Side-chain swaps in a minibinder against an archaeal Sjogrens syndrome scleroderma autoantigen 1

A binder at this site has to cover exposed nonpolar side chains while accommodating the acidic and basic groups scattered among them, across both helices and loops. The target is Sjogrens syndrome scleroderma autoantigen 1 from Hadesarchaea archaeon, and the binder is a 79-residue protein with three helices. All structures and outcomes here are computed predictions, and real binding may differ.

Target sequence: MKDIKEEQVSKIARFLLAGGKMLGVHCGKCGSPLFEREGKIVCPICGELEVGGEVRTRGSERVMEVLERKLAELAEELERESDREKIVEILEKMKGLLETLERISR

Starting binder: SKRDMRRLERNLVRFMRILRNRFRERVKYYDNPFEAAEEAYYETARQVLRESGIKSPFLRRILMEKMFLLYIGFLGLIN

A model of the two together, with the target as the first chain:
């Protein structure tokens, strides 16, 4: 198991907040989650990936399991919810998870 | 606002630091490292949310959503 450095995780957190859309694939060089930003795919650690750059999908199975479990939890919450504003919030969360799931399943 | 964004950044960076540290301490006691990561995530997210001082329901929701996304990204690092 690779040593995950504190600096690396800090960079990832900052990149997510800066508006990067996290993808379900990881950088082939360092394993960081990849982000889409302004039409480009970027690793917060290694920088912008070239067209056809190396990516990893090996983390996808566990990520898929976690996403599917969270989606099931939101579906149960949706069944119990009657407040329109909360229903919209749940649906938006489910939409985001489904988009992430689609990217990972490729 | 810029003040709100700095609060979120501080807490998200803190979340990832604590998550990493908890995972490293626990992973050797689990056969499945993803169980260690999941336990570390719940404990860290609750701690960070509680200690953030953020009272706005809107900002608390954003913090929770971002912490979950970072946890998902973290799972790829430990695979």
């Amino acid at each position: 198991m690779k040593d995950i450095k504190e600096e690396q995780v800090s960079k990832i957190a900052r990149f997510l907040l800066a508006g990067g859309k996290m993808l379900g694939v990881h950088c082939g060089k360092c394993g960081s989650p990849l982000f889409e930003r302004e039409g480009k795919i970027v690793c917060p650690i290694c920088g912008e990936l070239e067209v056809g750059g190396e990516v990893r999908t090996r983390g996808s199975e566990r990520v898929m399991e976690v996403l599917e479990r969270k989606l099931a939890e939101l579906a149960e919450e949706l069944e119990r919810e009657s407040d329109r504003e909360k229903i919209v919030e749940i649906l938006e969360k489910m939409k985001g998870l489904l988009e992430t799931l689609e990217r990972i399943s490729r | 606002s810029k003040r709100d964004m700095r609060r979120l950044e501080r807490n998200l960076v803190r979340f990832m630091r604590i998550l990493r540290n908890r995972f490293r301490e626990r992973v050797k006691y689990y056969d499945n490292p993803f169980e260690a990561a999941e336990e570390a995530y719940y404990e860290t997210a609750r701690q960070v949310l509680r200690e953030s001082g953020i009272k706005s329901p809107f900002l608390r929701r954003i913090l929770m959503e971002k912490m979950f996304l970072l946890y998902i990204g973290f799972l790829g690092l430990i695979n």

Each step makes one swap in the binder and is compared with the baseline, the best design so far.

R17E, in helix 1, is predicted to diminish binding. The arginine forms a salt bridge with target E6, although it also lies near the like charge of target R14. With glutamate, the binder cannot be placed reliably, probably because an attraction to E6 becomes a repulsion.

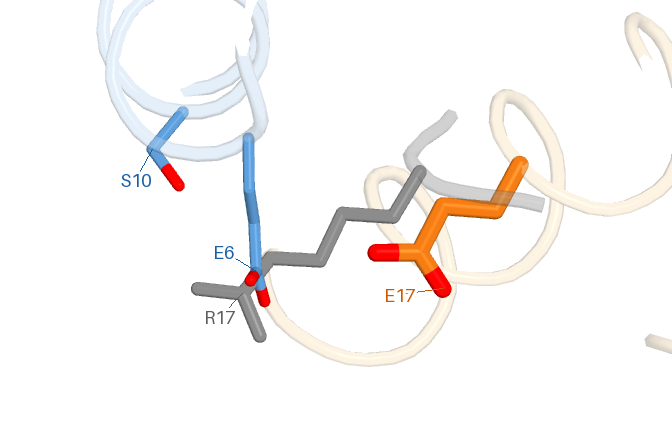
R17E beside target E6 and S10, with the old side chain gray, the new one orange and target residues blue. Here and below, any dashes link polar atoms that lie close in one sampled model; the text goes by what most predictions agree on, which may be fewer bonds.

R24A is predicted to be tolerated, with no clear change. Alanine gives up a salt bridge from helix 1 to target D3, while binder R61 gains one with target E92. The lost bridge may be dispensable or compensated, and the baseline keeps R24.

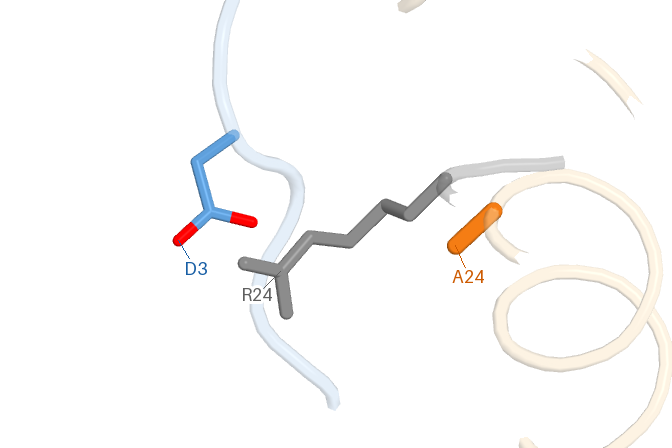
R24A beside target D3.

With F68Q, in helix 3, the modelled interaction gets stronger. Phenylalanine rests against target V66, L67, K70 and L97, whereas glutamine meets target G96 and hydrogen bonds to T100. In helix 2, binder E38 switches its salt bridge from target R69 to K70, and binder F34 reaches target V66. The gain may come from this resettling as well as the new hydrogen bond. F68Q joins the baseline.

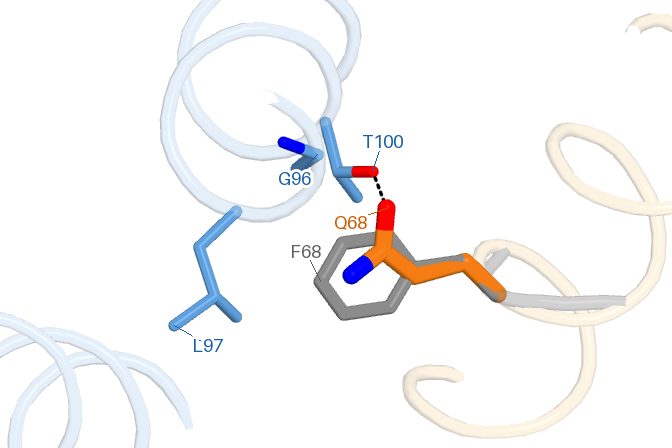
F68Q near target G96, L97 and T100, with the old binder overlaid on the new pose.

R20H underperforms in silico. From helix 1, arginine lies along target I4, K5, E6 and V9 and hydrogen bonds to the I4 backbone. Histidine keeps only the packing against I4, suggesting that its short, rigid ring cannot reach that backbone at a suitable angle.

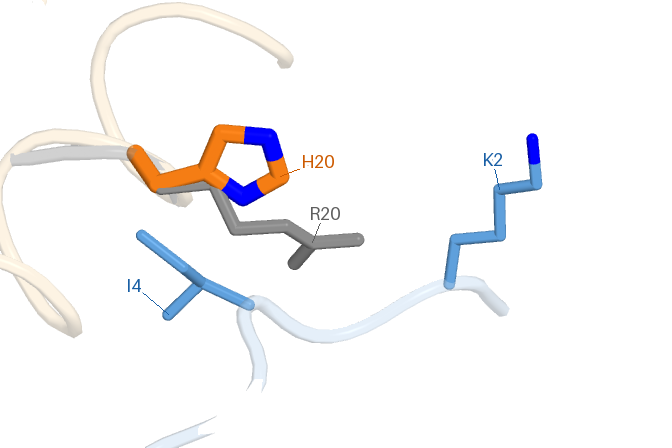
R20H near target K2 and I4, with the old binder overlaid on the new pose.

E9R is predicted to be severely damaging. This helix 1 glutamate touches target L17 and forms a salt bridge with target R14. The variant has no dependable binding arrangement, plausibly because two positive charges would now face each other.

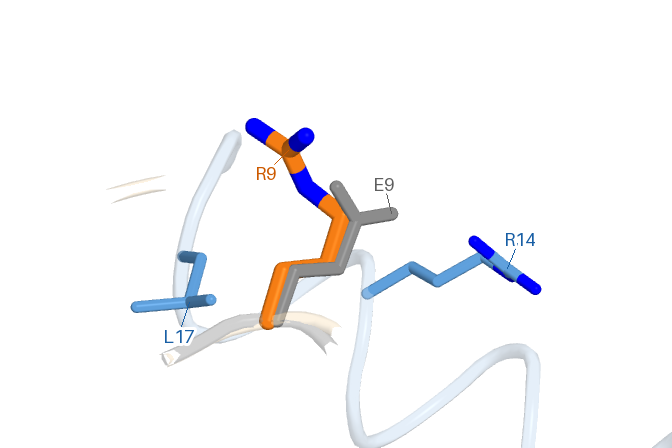
E9R near target R14 and L17, with the variant overlaid on the earlier pose.

Y42R, in helix 2, scores below the baseline. Tyrosine leans on target K93, but arginine finds no lasting partner and the binder shifts. An aromatic ring can cover the hydrocarbon stem of a lysine, whereas another positive charge is probably unwelcome there.

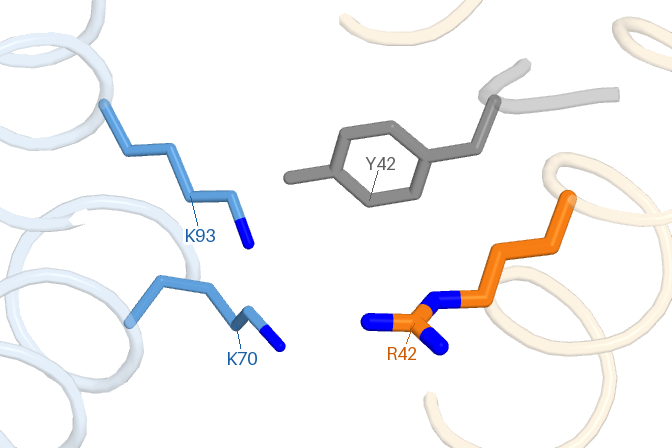
Y42R near target K70 and K93.

The modelled interaction gets weaker with L77F, in helix 3. Leucine fits against target I4, I12, G31 and S32, and its backbone hydrogen bonds to that of G31. Phenylalanine loses both I12 and the hydrogen bond as the binder moves, so the ring may fit poorly beside this loop.

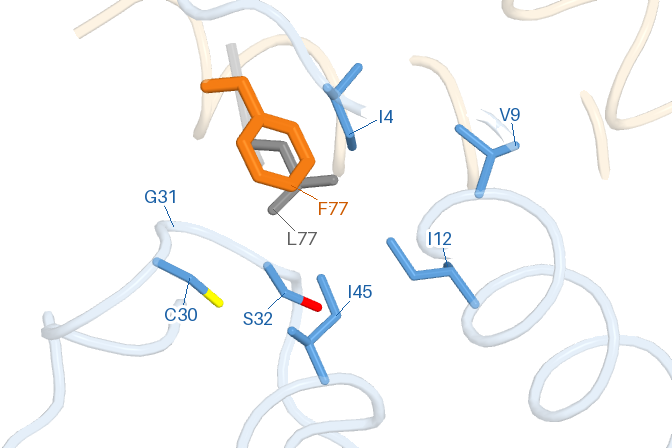
L77F among target I4, I12, G31 and S32.

E9L scores far below the baseline. Leucine could in principle preserve the packing against target L17, but it cannot form the salt bridge to target R14, and no convincing complex emerges. Since both removing and reversing the charge are so costly, the acidic group itself appears to matter.

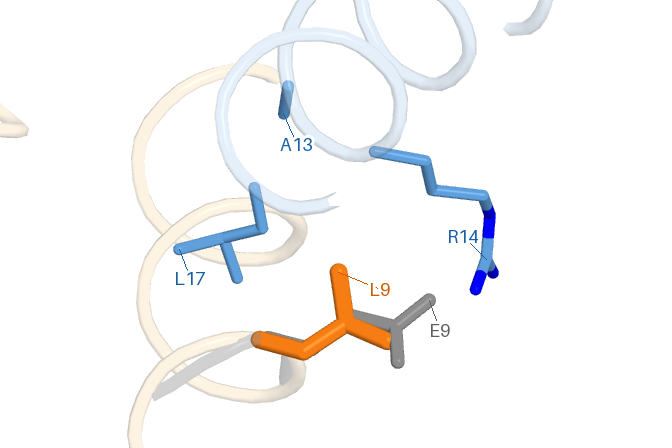
E9L near target A13, R14 and L17, with the variant overlaid on the earlier pose.

G76S is predicted to diminish binding sharply. This helix 3 glycine only grazes target H26, G31, R58 and V63, yet serine leaves the binder's placement uncertain. Having no side chain here may let the helix approach the target closely.

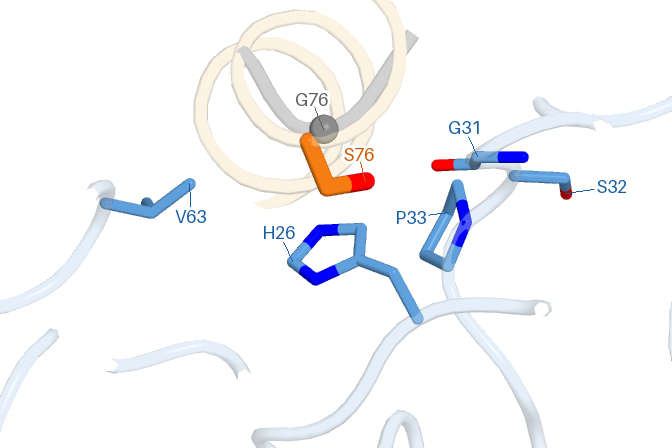
G76S near target H26, G31 and V63, with the variant overlaid on the earlier pose.

G76H also underperforms by a wide margin in silico. It puts a ring where glycine just skims the target, and again no reliable complex is found. Crowding is a likely cause.

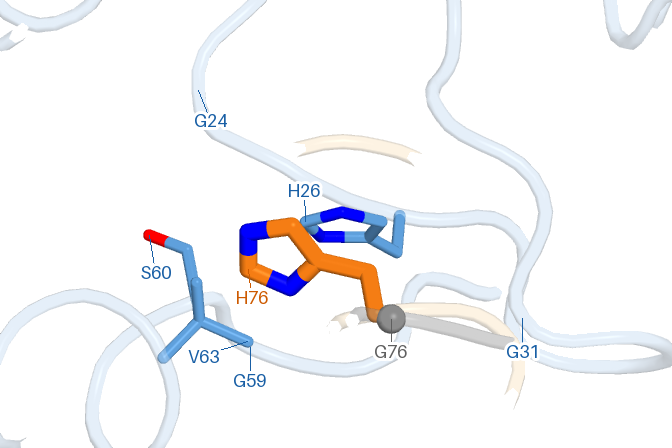
G76H near target H26, G31, G59 and V63, with the variant overlaid on the earlier pose.

G76V is predicted to be damaging, though less severely. In place of glycine's glancing contacts, valine presses against target H26 and G59. The binder shifts, and its M5 and E9 lose touch with target L17. Size alone cannot be the whole story, and the contacts do not explain why valine fares better than the smaller serine.

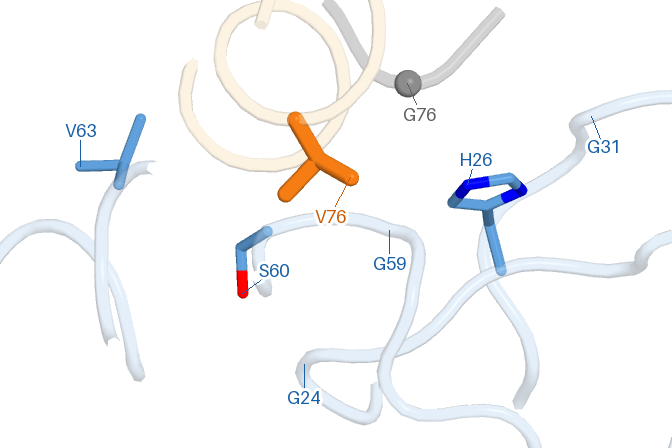
G76V among target H26, G31, G59 and V63.

R20Q is predicted to boost binding. Glutamine gives up arginine's contacts with target K5, E6 and V9, but sits against D3 and I4 and retains the hydrogen bond to the I4 backbone. Histidine lacks that bond, which suggests it matters more than the positive charge. Nearby, binder L12 gains target A13 and binder V13 gains target E6, but these contacts also arise in several weaker variants. R20Q is carried forward with F68Q.

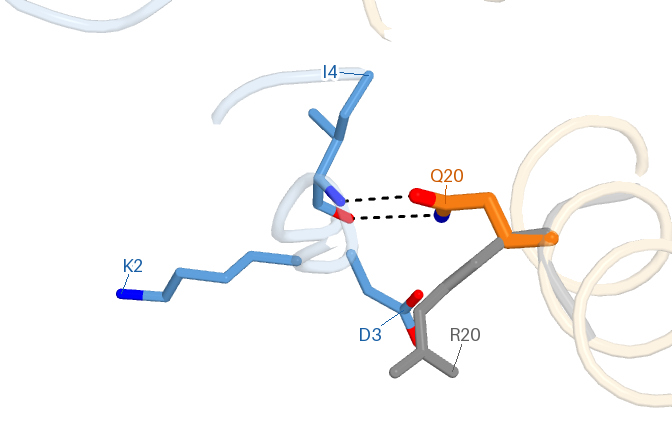
R20Q near target K2, D3 and I4, with the old binder overlaid on the new pose.

Repeated on this new baseline, G76S scores below it. Where glycine brushes target H26, G59 and V63, serine contacts G59 and hydrogen bonds to H26. However, the backbone of binder G73 loses its own hydrogen bond to H26, so serine seems to trade one bond for another while taking up more room.

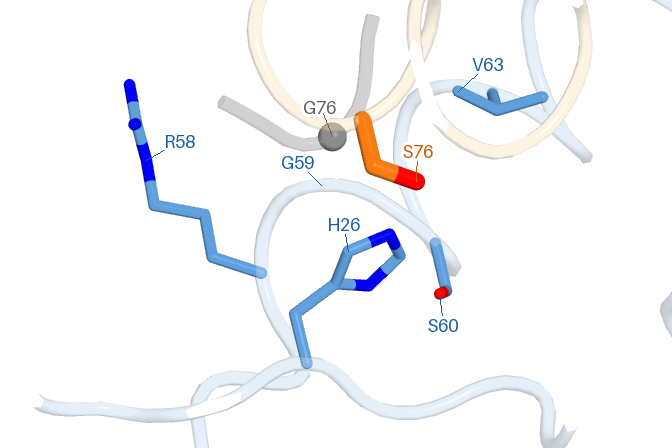
G76S among target H26, R58, G59 and V63.

G73W outperforms the baseline in silico. This helix 3 glycine offers only its backbone hydrogen bond to target H26. Tryptophan spreads across target I4, Q8, I12, H26, S32 and P33 and hydrogen bonds to the backbone of G31, while binder F74 gains contact with target I4. The indole probably fills space between the target's helix and loops, supplying both a broad nonpolar face and a hydrogen bond donor. The swap is kept.

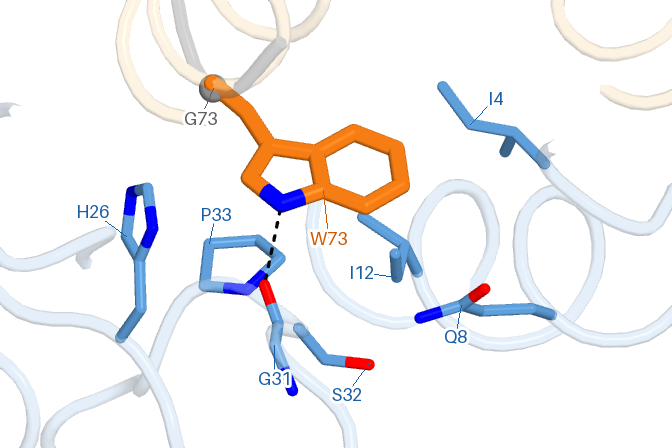
G73W among target I4, Q8, I12, H26, G31, S32 and P33.

F34Y, in helix 2, scores about level with the baseline. Phenylalanine lies against target R62 and V66, and tyrosine keeps only V66. The added hydroxyl brings no evident benefit, so F34 stays.

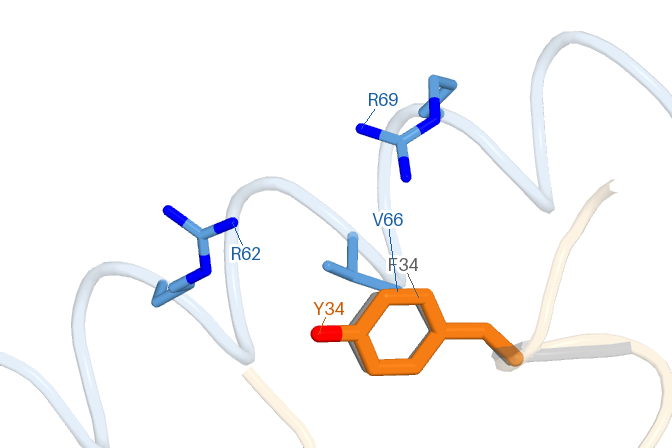
F34Y near target R62, V66 and R69, with the old binder overlaid on the new pose.

With W73 in place, L77F is again predicted to diminish binding. Leucine now touches only target I4, and phenylalanine adds target M1. Elsewhere, binder F74 loses target I4 and binder L69 loses target R103. As before, the larger ring appears to disturb more than it contributes.

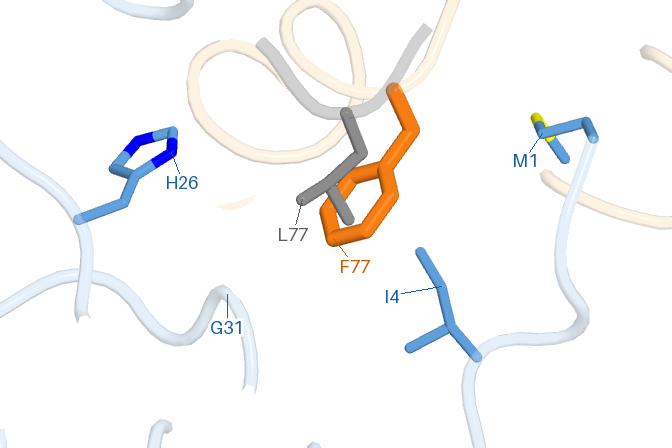
L77F among target M1, I4, H26 and G31.

The best design is R20Q/F68Q/G73W, which scores far above the start and has a confidently predicted interface.

Its sequence: SKRDMRRLERNLVRFMRILQNRFRERVKYYDNPFEAAEEAYYETARQVLRESGIKSPFLRRILMEKMQLLYIWFLGLIN

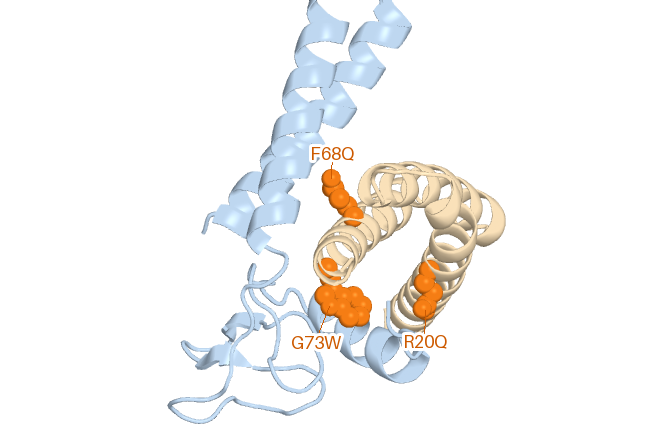
The whole final complex, with the target pale blue, the binder pale orange and the side chains changed by R20Q/F68Q/G73W as orange spheres.

The predictions favor an interface carried mainly by binder helices 1 and 3. On helix 1, they favor an acid at position 9 facing target R14, a base at 17 facing target E6, and a side chain at 20, best of those tried glutamine, that can hydrogen bond to the target's I4 backbone. Binder L8, L12, V13 and M16 supply nonpolar packing around target V9, A13 and L17, although no swap tests them.

On helix 3, the predictions favor polar glutamine at 68 beside target T100, a large tryptophan at 73 between target I12 and the H26 to P33 stretch, glycine at 76, and leucine over phenylalanine at 77. Binder positions 24 and 34 tolerate the swaps tried. The changes to avoid are removing or reversing the charge at 9, reversing it at 17, histidine at 20, arginine at 42 beside target K93, and adding a side chain at 76.